Edits to a nanobody directed at a DUF1311 domain-containing protein

The target is a DUF1311 domain-containing protein from Szabonella alba.

Target sequence: MQAEITLCLEEERARADARLNEVYAEAMTALRAMDAALSPEDRGAEMALRAAQRNWIIFRDTACEAEGYLMRGGSGETMVVVGCQARLTEARIADLEILTETR

Starting nanobody, numbered sequentially like the target: QVQLQESGGGLVQPGGSLRLSCAASGSTISRYILGWYRQPPGKQREWVATITFFGSTFYADSVKGRFAISRDNAKNTVYLQMNDLKPEDTAVYYCNALWASLSSWGQGTQVTVSS

Structure prediction before any mutation:
């Protein structure tokens, strides 16, 4: 039961990661276009998103490690960590999609 | 914390159907992996079904093809559709979330399948 669910959650995480990479690339393209339309001293959208994404990855992994401690020493820890990562990645996809909706 | 209330149990003849509901309050169920469990008379609580954040479902062999777990995040509710009920399905049925399962079970809802 737990091992089967964990494998399913790993697949859900992998699918969410792939979709996140797609949405991130689309958002970066949109923000590069926005920066290109700005004067050089007003540019910064691409850089801000790149930094935000690096920090978000660190946040996801450390937050989910903390959540996994609820099941420390038990067989459910991996299921909690992987499930947390999948859940947070789906939430991030939704947030980034706002940046892809322009034009 | 999340609080779960089971309902929908009752007395049914073999071959009949019931739909159990598990209403949540205090938190949204969208953050949880949810499951149904049952305790037959004089036996230990056993796992019945699980639904993940994204709707993938898993079932105990004894209920596959007869039971269907679902969730409605907008109504903050999880369901168990039970079809082709058998006397061995007689039990108190409980729902639980992964997080809440460490320390709290509700009172459950009684399902009795009498021949």
């Amino acid at each position: 039961m737990q091992a089967e669910i964990t494998l399913c959650l790993e697949e859900e995480r992998a699918r969410a990661d792939a979709r996140l990479n797609e949405v991130y690339a689309e958002a970066m393209t949109a923000l590069r276009a926005m920066d290109a339309a700005l004067s050089p001293e007003d540019r910064g959208a691409e850089m801000a998103l790149r930094a935000a994404q690096r920090n978000w990855i660190i946040f996801r992994d450390t937050a989910c490690e903390a959540e996994g401690y609820l099941m420390r020493g038990g067989s459910g820890e991996t299921m909690v960590v992987v499930g947390c990562q999948a859940r947070l990645t789906e939430a991030r996809i939704a947030d980034l999609e706002i940046l892809t909706e322009t034009r | 914390q999340v609080q779960l209330q089971e309902s929908g149990g009752g007395l049914v003849q073999p071959g009949g159907s019931l739909r159990l509901s598990c209403a949540a309050s205090g938190s949204t169920i969208s953050r949880y992996i949810l499951g149904w469990y049952r305790q037959p008379p004089g036996k230990q609580r056993e796992w019945v079904a699980t639904i993940t954040f994204f709707g993938s479902t898993f079932y105990a062999d004894s209920v596959k093809g007869r039971f269907a777990i679902s969730r409605d995040n907008a109504k903050n509710t999880v369901y168990l559709q039970m079809n082709d009920l058998k006397p061995e399905d007689t039990a108190v049925y409980y729902c639980n979330a992964l997080w809440a399962s460490l320390s709290s079970w509700g009172q459950g809802t009684q399902v009795t399948v009498s021949s």

All structures and binding effects described here are computed predictions, and none has been measured.

Round 1 applies p.Arg31Asn + p.Phe53Lys to the starting design, the current lead. In the binder, Arg31 of CDR1 sits near the like-charged target Arg87, and Phe53 of CDR2 rests against target Gly83 and Arg87. The variant is predicted to bind more weakly. It has no reliable modelled placement, but lysine may simply reintroduce the repulsion that asparagine removes, while giving up a nonpolar contact.

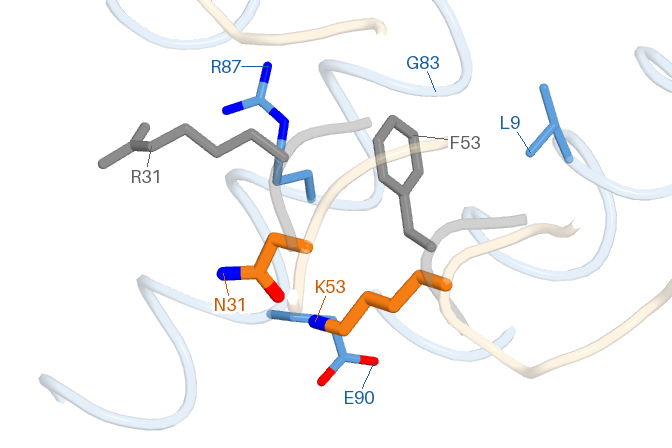
The p.Arg31Asn + p.Phe53Lys edits near target Gly83 and Arg87, with old side chains gray, new ones orange and target residues blue. Dashes in these pictures mark polar contacts in a single prediction; the text follows the consensus of the predictions, so the two can differ.

Round 2 combines p.Phe53Ile + p.Phe54Tyr + p.Phe58Asp in CDR2. Besides Phe53, this replaces Phe54, which lies against target Glu12, Ala86 and Glu90, and Phe58, which covers target Glu4, Ile5 and Cys8. Predicted affinity falls. The docking is uncertain, though an aspartate beside target Glu4 and Ile5 could bring both repulsion and poorer packing.

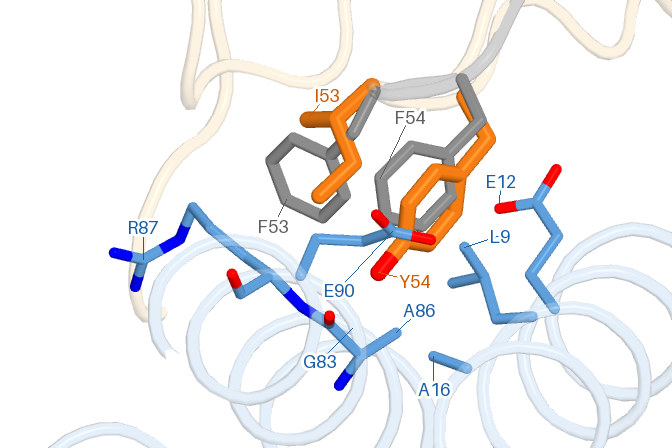
The p.Phe53Ile + p.Phe54Tyr edits on the earlier pose, near target Glu12, Arg87 and Glu90.

Round 3 tests p.Thr52Gln + p.Phe58Met + p.Leu102Trp. Binder Thr52 in CDR2 contacts target Leu9, Phe58 covers target Glu4, Ile5 and Cys8, and Leu102 in CDR3 grazes target Leu70 and Met71. Predicted affinity is essentially unchanged, and the lead stays. Methionine might preserve some of the ring's nonpolar cover, but the structure is too uncertain to tell.

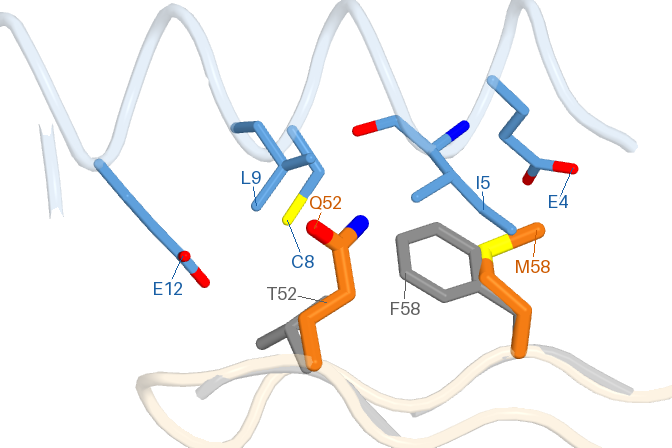
The p.Thr52Gln + p.Phe58Met edits on the earlier pose, near target Ile5, Cys8 and Leu9.

Round 4 makes the single edit p.Phe54Glu, replacing the ring that meets target Glu12, Ala86 and Glu90. This design is predicted to bind more weakly. No dependable arrangement emerges, and a likely cause is the negative charge placed between two target glutamates, along with the loss of the ring.

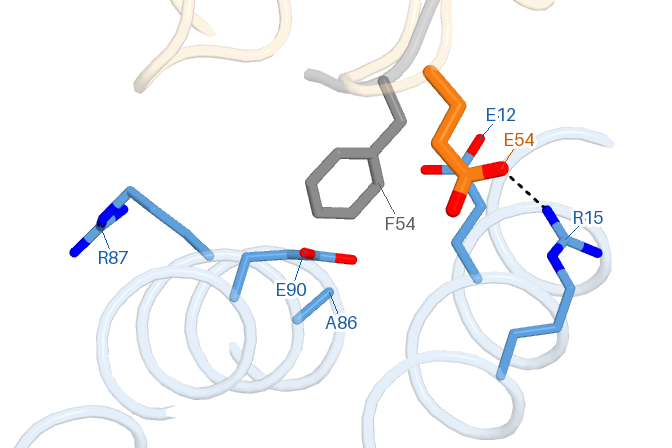
The p.Phe54Glu edit near target Glu12, Ala86 and Glu90.

Round 5 introduces p.Thr52Lys + p.Phe54His + p.Phe58Asn. The old CDR2 residues together touch the target helix from Glu4 to Glu12, plus Ala86 and Glu90. Predicted affinity drops. The new contacts cannot be assigned, but exchanging both phenylalanines for more polar residues plausibly leaves too little nonpolar surface.

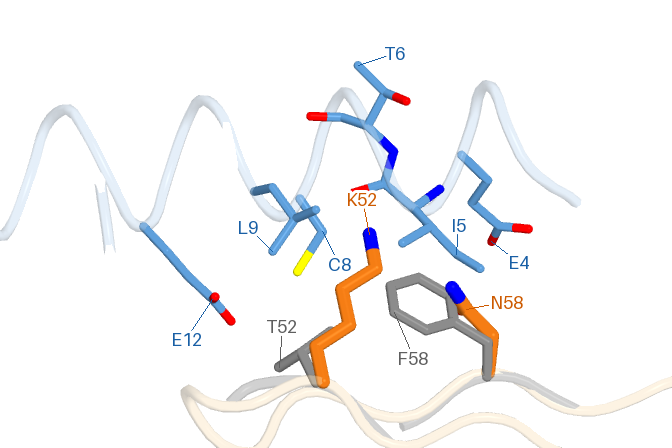
The p.Thr52Lys + p.Phe58Asn edits on the earlier pose, near target Ile5, Cys8 and Leu9.

Round 6 pairs p.Thr52Arg + p.Leu98Glu. Binder Thr52 sits on target Leu9, and Leu98 in CDR3 on target Met79. Weaker binding is predicted, without a well-defined complex. Both edits put a charge against a hydrophobic side chain, so either could incur a cost for shedding water.

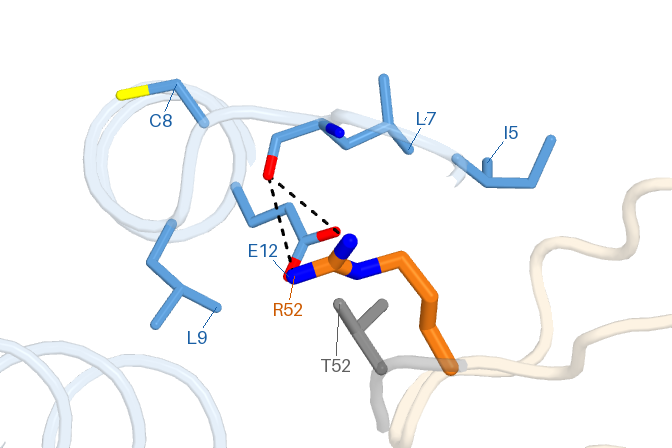
The p.Thr52Arg edit near target Leu9 and Glu12.

Round 7 tests p.Phe53Met alone, at the ring touching target Gly83 and Arg87. The variant is predicted to bind more tightly and becomes the current lead. Met53 keeps only the Gly83 contact. Elsewhere, binder Arg31 now lies against target Arg87, Phe54 reaches target Leu9 and Trp99 reaches target Met71, while Ser56 loses its hydrogen bond to target Glu12. The slimmer, flexible methionine probably lets its neighbours settle closer.

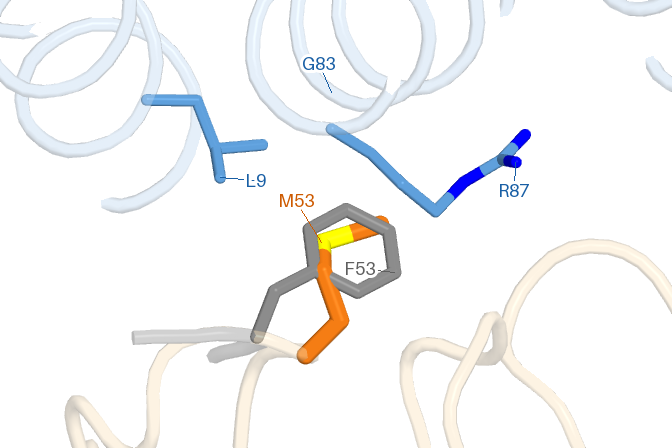
The p.Phe53Met edit near target Gly83 and Arg87.

Round 8 adds p.Thr50Leu + p.Phe54Trp to this lead. In CDR2, Thr50 contacts target Ile5, and Phe54 spans target Leu9, Glu12, Ala86 and Glu90. Predicted affinity falls. The binder adopts a different orientation, with Leu50 only brushing target Ile5 and Met79, and Trp54 hydrogen bonding to target Glu67 and lying against it and Arg87. The two larger side chains may not fit the original site together.

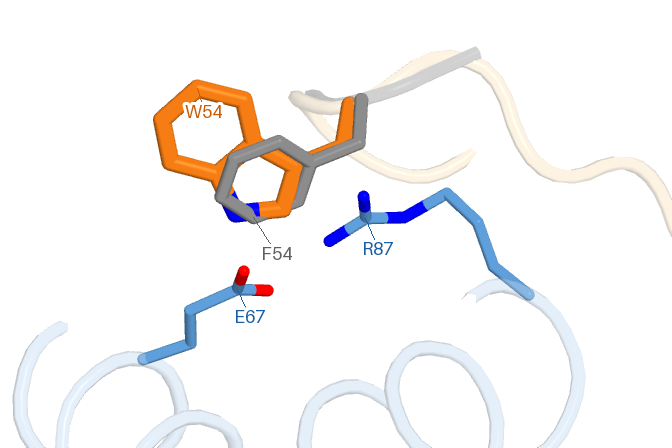
The p.Phe54Trp edit near target Glu67 and Arg87, with the old binder laid onto the new pose.

Round 9 applies p.Arg31Tyr + p.Ser56Leu + p.Phe58Pro. Binder Arg31 abuts target Arg87, Ser56 in CDR2 lightly touches target Cys8 and Glu12, and Phe58 covers target Glu4, Ile5 and Cys8. The design is predicted to bind much more weakly, and its position is unresolved. Proline removes a broad contact and may distort the backbone, while leucine offers target Glu12 no polar partner.

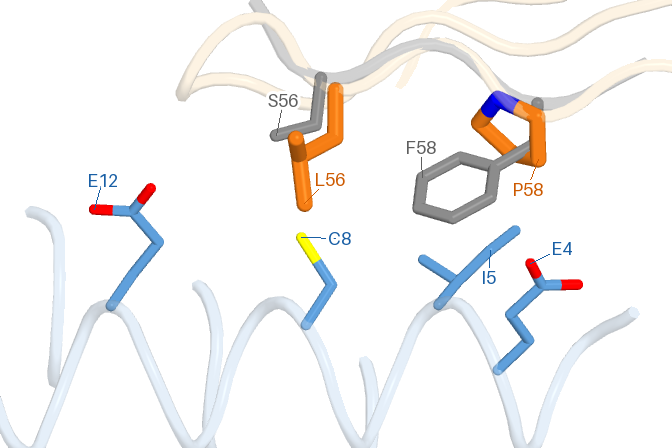
The p.Ser56Leu + p.Phe58Pro edits on the earlier pose, near target Ile5, Cys8 and Glu12.

Round 10 combines p.Phe58Ile + p.Leu98His, at the binder's contacts with target Glu4, Ile5 and Cys8 and with target Met79, respectively. Predicted affinity falls sharply. With no trustworthy complex, the explanation is tentative: branched isoleucine may not reach as far as the ring, and histidine may be too polar for Met79.

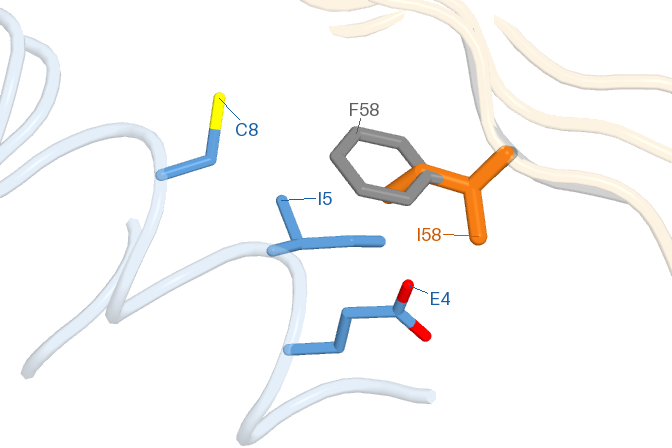
The p.Phe58Ile edit on the earlier pose, near target Glu4, Ile5 and Cys8.

Round 11 tries p.Phe58Arg + p.Ser101Asn. Binder Phe58 rests on target Glu4, Ile5 and Cys8, whereas Ser101 in CDR3 has no consistent partner. Much weaker binding is predicted, and the docking is unsettled. Position 58 is the likelier cause, since any attraction between arginine and target Glu4 may not repay the lost cover of Ile5 and Cys8.

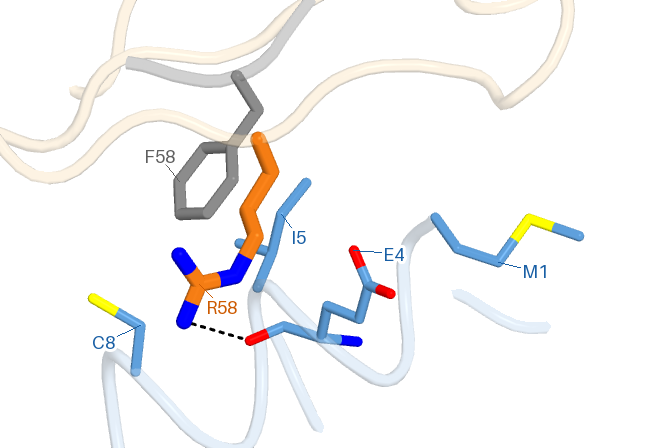
The p.Phe58Arg edit near target Glu4, Ile5 and Cys8.

Round 12 brings together p.Phe54Ser + p.Phe58Tyr + p.Ser101Gly. The binder's phenylalanines touch the target helix from Glu4 to Glu12, plus Ala86 and Glu90, and Ser101 makes no stable contact. Predicted affinity declines steeply. No clear binding geometry results, though serine would presumably leave much of the space of Phe54 empty.

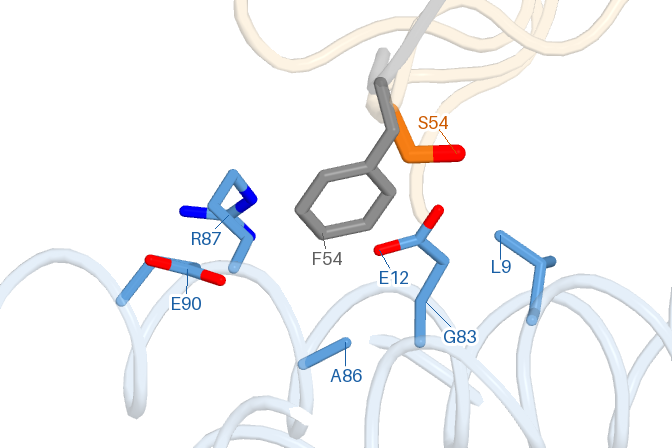
The p.Phe54Ser edit on the earlier pose, near target Leu9, Glu12, Ala86 and Glu90.

Round 13 isolates p.Phe54Tyr, adding a hydroxyl to the ring among target Leu9, Glu12, Ala86 and Glu90. The variant is predicted to bind far more weakly. Its placement is unreliable, so contacts cannot explain the loss, but with these neighbouring binder residues the hydroxyl may lack room or a well-placed partner.

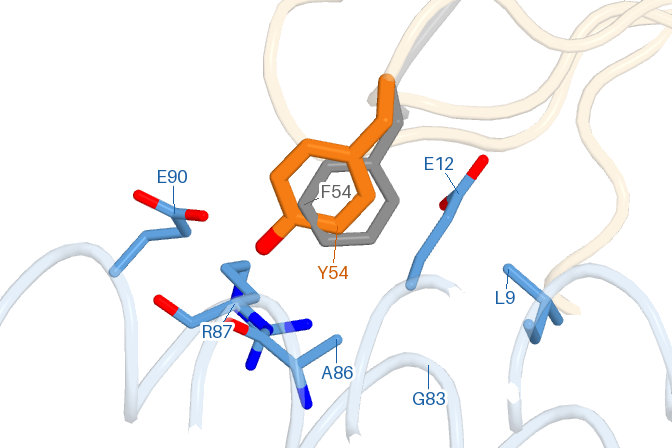
The p.Phe54Tyr edit near target Leu9, Glu12, Ala86 and Glu90.

Round 14 tests p.Ile33Val + p.Phe54Tyr + p.Ser56Asn. Binder Ile33 in CDR1 contacts target Met79, Phe54 lies among target Leu9, Glu12, Ala86 and Glu90, and Ser56 skims target Cys8 and Glu12. Predicted affinity rises greatly, and all three edits enter the current lead. The binder shifts, and Tyr54 nestles against target Glu12, Arg15 and Glu90, with a hydrogen bond to Glu90 and a backbone hydrogen bond to Glu12. Asn56 meets target Cys8 and also hydrogen bonds to Glu12, while Val33 just reaches target Leu9.

Binder Arg31 gains target Glu90 and Ala91, and Tyr32 gains target Arg87. Contacts of binder Thr50, Met53 and Trp99 with target Ile5, Gly83 and Leu70, respectively, are lost. Because tyrosine alone lowers predicted affinity, the smaller valine, the asparagine or both probably permit the shift that gives it polar partners.

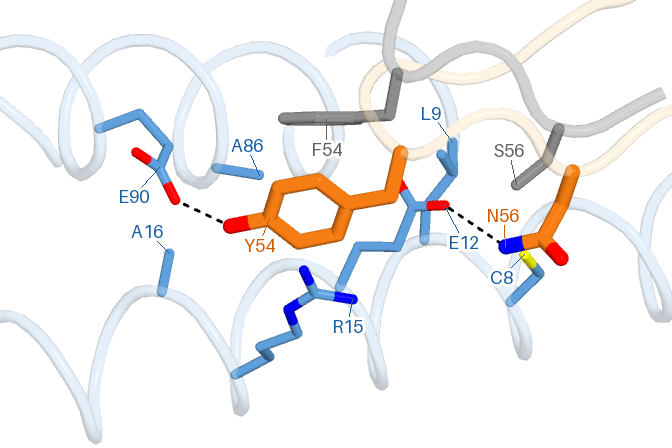
The p.Phe54Tyr + p.Ser56Asn edits near target Cys8, Glu12, Arg15 and Glu90.

Round 15 applies p.Tyr32Gln + p.Trp99Ala. Binder Tyr32 in CDR1 leans on target Arg87, and Trp99 in CDR3 on target Met71. The design is predicted to bind more tightly and takes over as the current lead. Gln32 retains only a glancing contact with Arg87, and Ala99 still touches Met71. These contacts do not explain the gain, although removing bulk may ease the shifted fit.

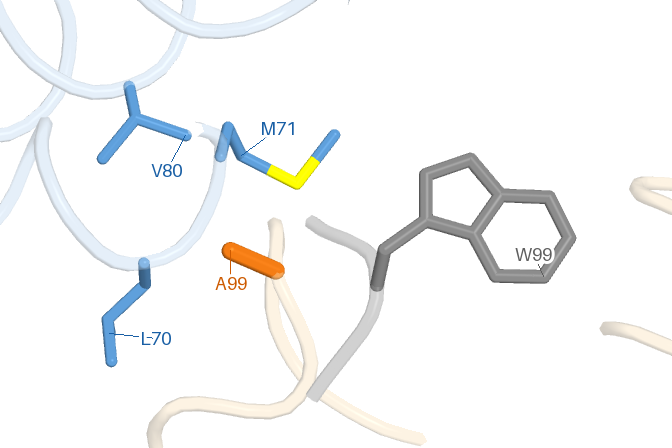
The p.Trp99Ala edit near target Leu70, Met71 and Val80.

Round 16 pairs p.Tyr59Phe + p.Leu98Tyr. Binder Tyr59 in CDR2 grazes target Met1, and Leu98 sits against target Met79 and Val80. Predicted affinity falls, so neither edit is kept. Phe59 has no lasting contact, and Tyr98 keeps Met79 but loses Val80. Binder Thr50 regains target Ile5 while Ala99 loses target Met71, suggesting that the larger ring displaces CDR3.

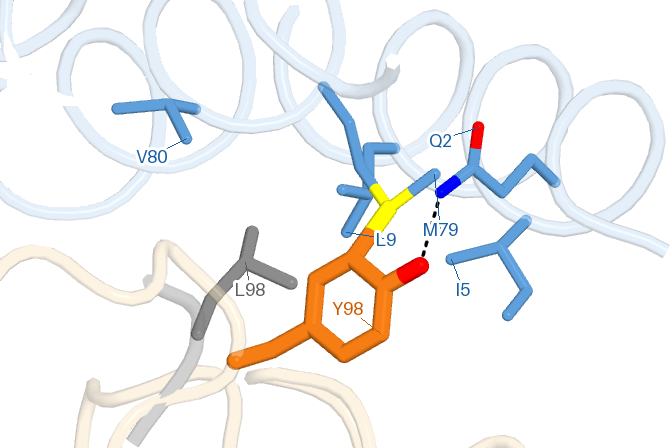
The p.Leu98Tyr edit near target Met79 and Val80.

The best design is that of round 15, carrying p.Tyr32Gln + p.Ile33Val + p.Phe53Met + p.Phe54Tyr + p.Ser56Asn + p.Trp99Ala. It is predicted to bind far more tightly than the starting nanobody, with a confidently modelled interface.

Final sequence: QVQLQESGGGLVQPGGSLRLSCAASGSTISRQVLGWYRQPPGKQREWVATITMYGNTFYADSVKGRFAISRDNAKNTVYLQMNDLKPEDTAVYYCNALAASLSSWGQGTQVTVSS

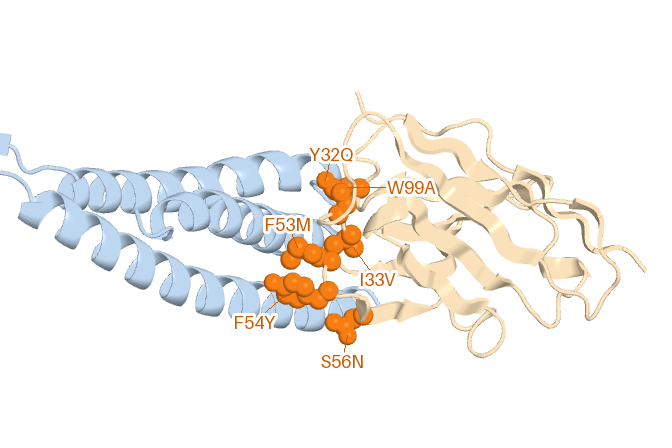
The final complex, with the target pale blue, the binder pale orange and side chains that differ from the start as orange spheres.

For this target, the predictions favor an interface centred on CDR2, with neutral hydrogen-bonding groups facing the target's glutamates. Binder Thr52, Asn56 and the Tyr54 backbone engage target Glu12, and Tyr54 also bonds to target Glu90, though tyrosine is favored only in the company of Val33 and Asn56. Position 53 suits a flexible methionine, finally resting on target Ala86 and Glu90, while binder Arg31 lies against target Arg87, Glu90 and Ala91.

Nonpolar contacts flank this centre. Binder Phe58 covers target Met1, Glu4, Ile5 and Cys8, framework Trp47 adds to the Met1 contact, and Thr52 sits on target Leu9. In CDR3, Leu98 fits target Met79 and Val80, and a small Ala99 suffices at target Met71.

The predictions argue against an acid at binder position 54 and, less firmly because those edits come in groups, against charges at 52, 53, 58 or 98, tryptophan or small residues at 54, and rings at 98. Phe58 is best kept, as only the variant with methionine there avoids a predicted loss.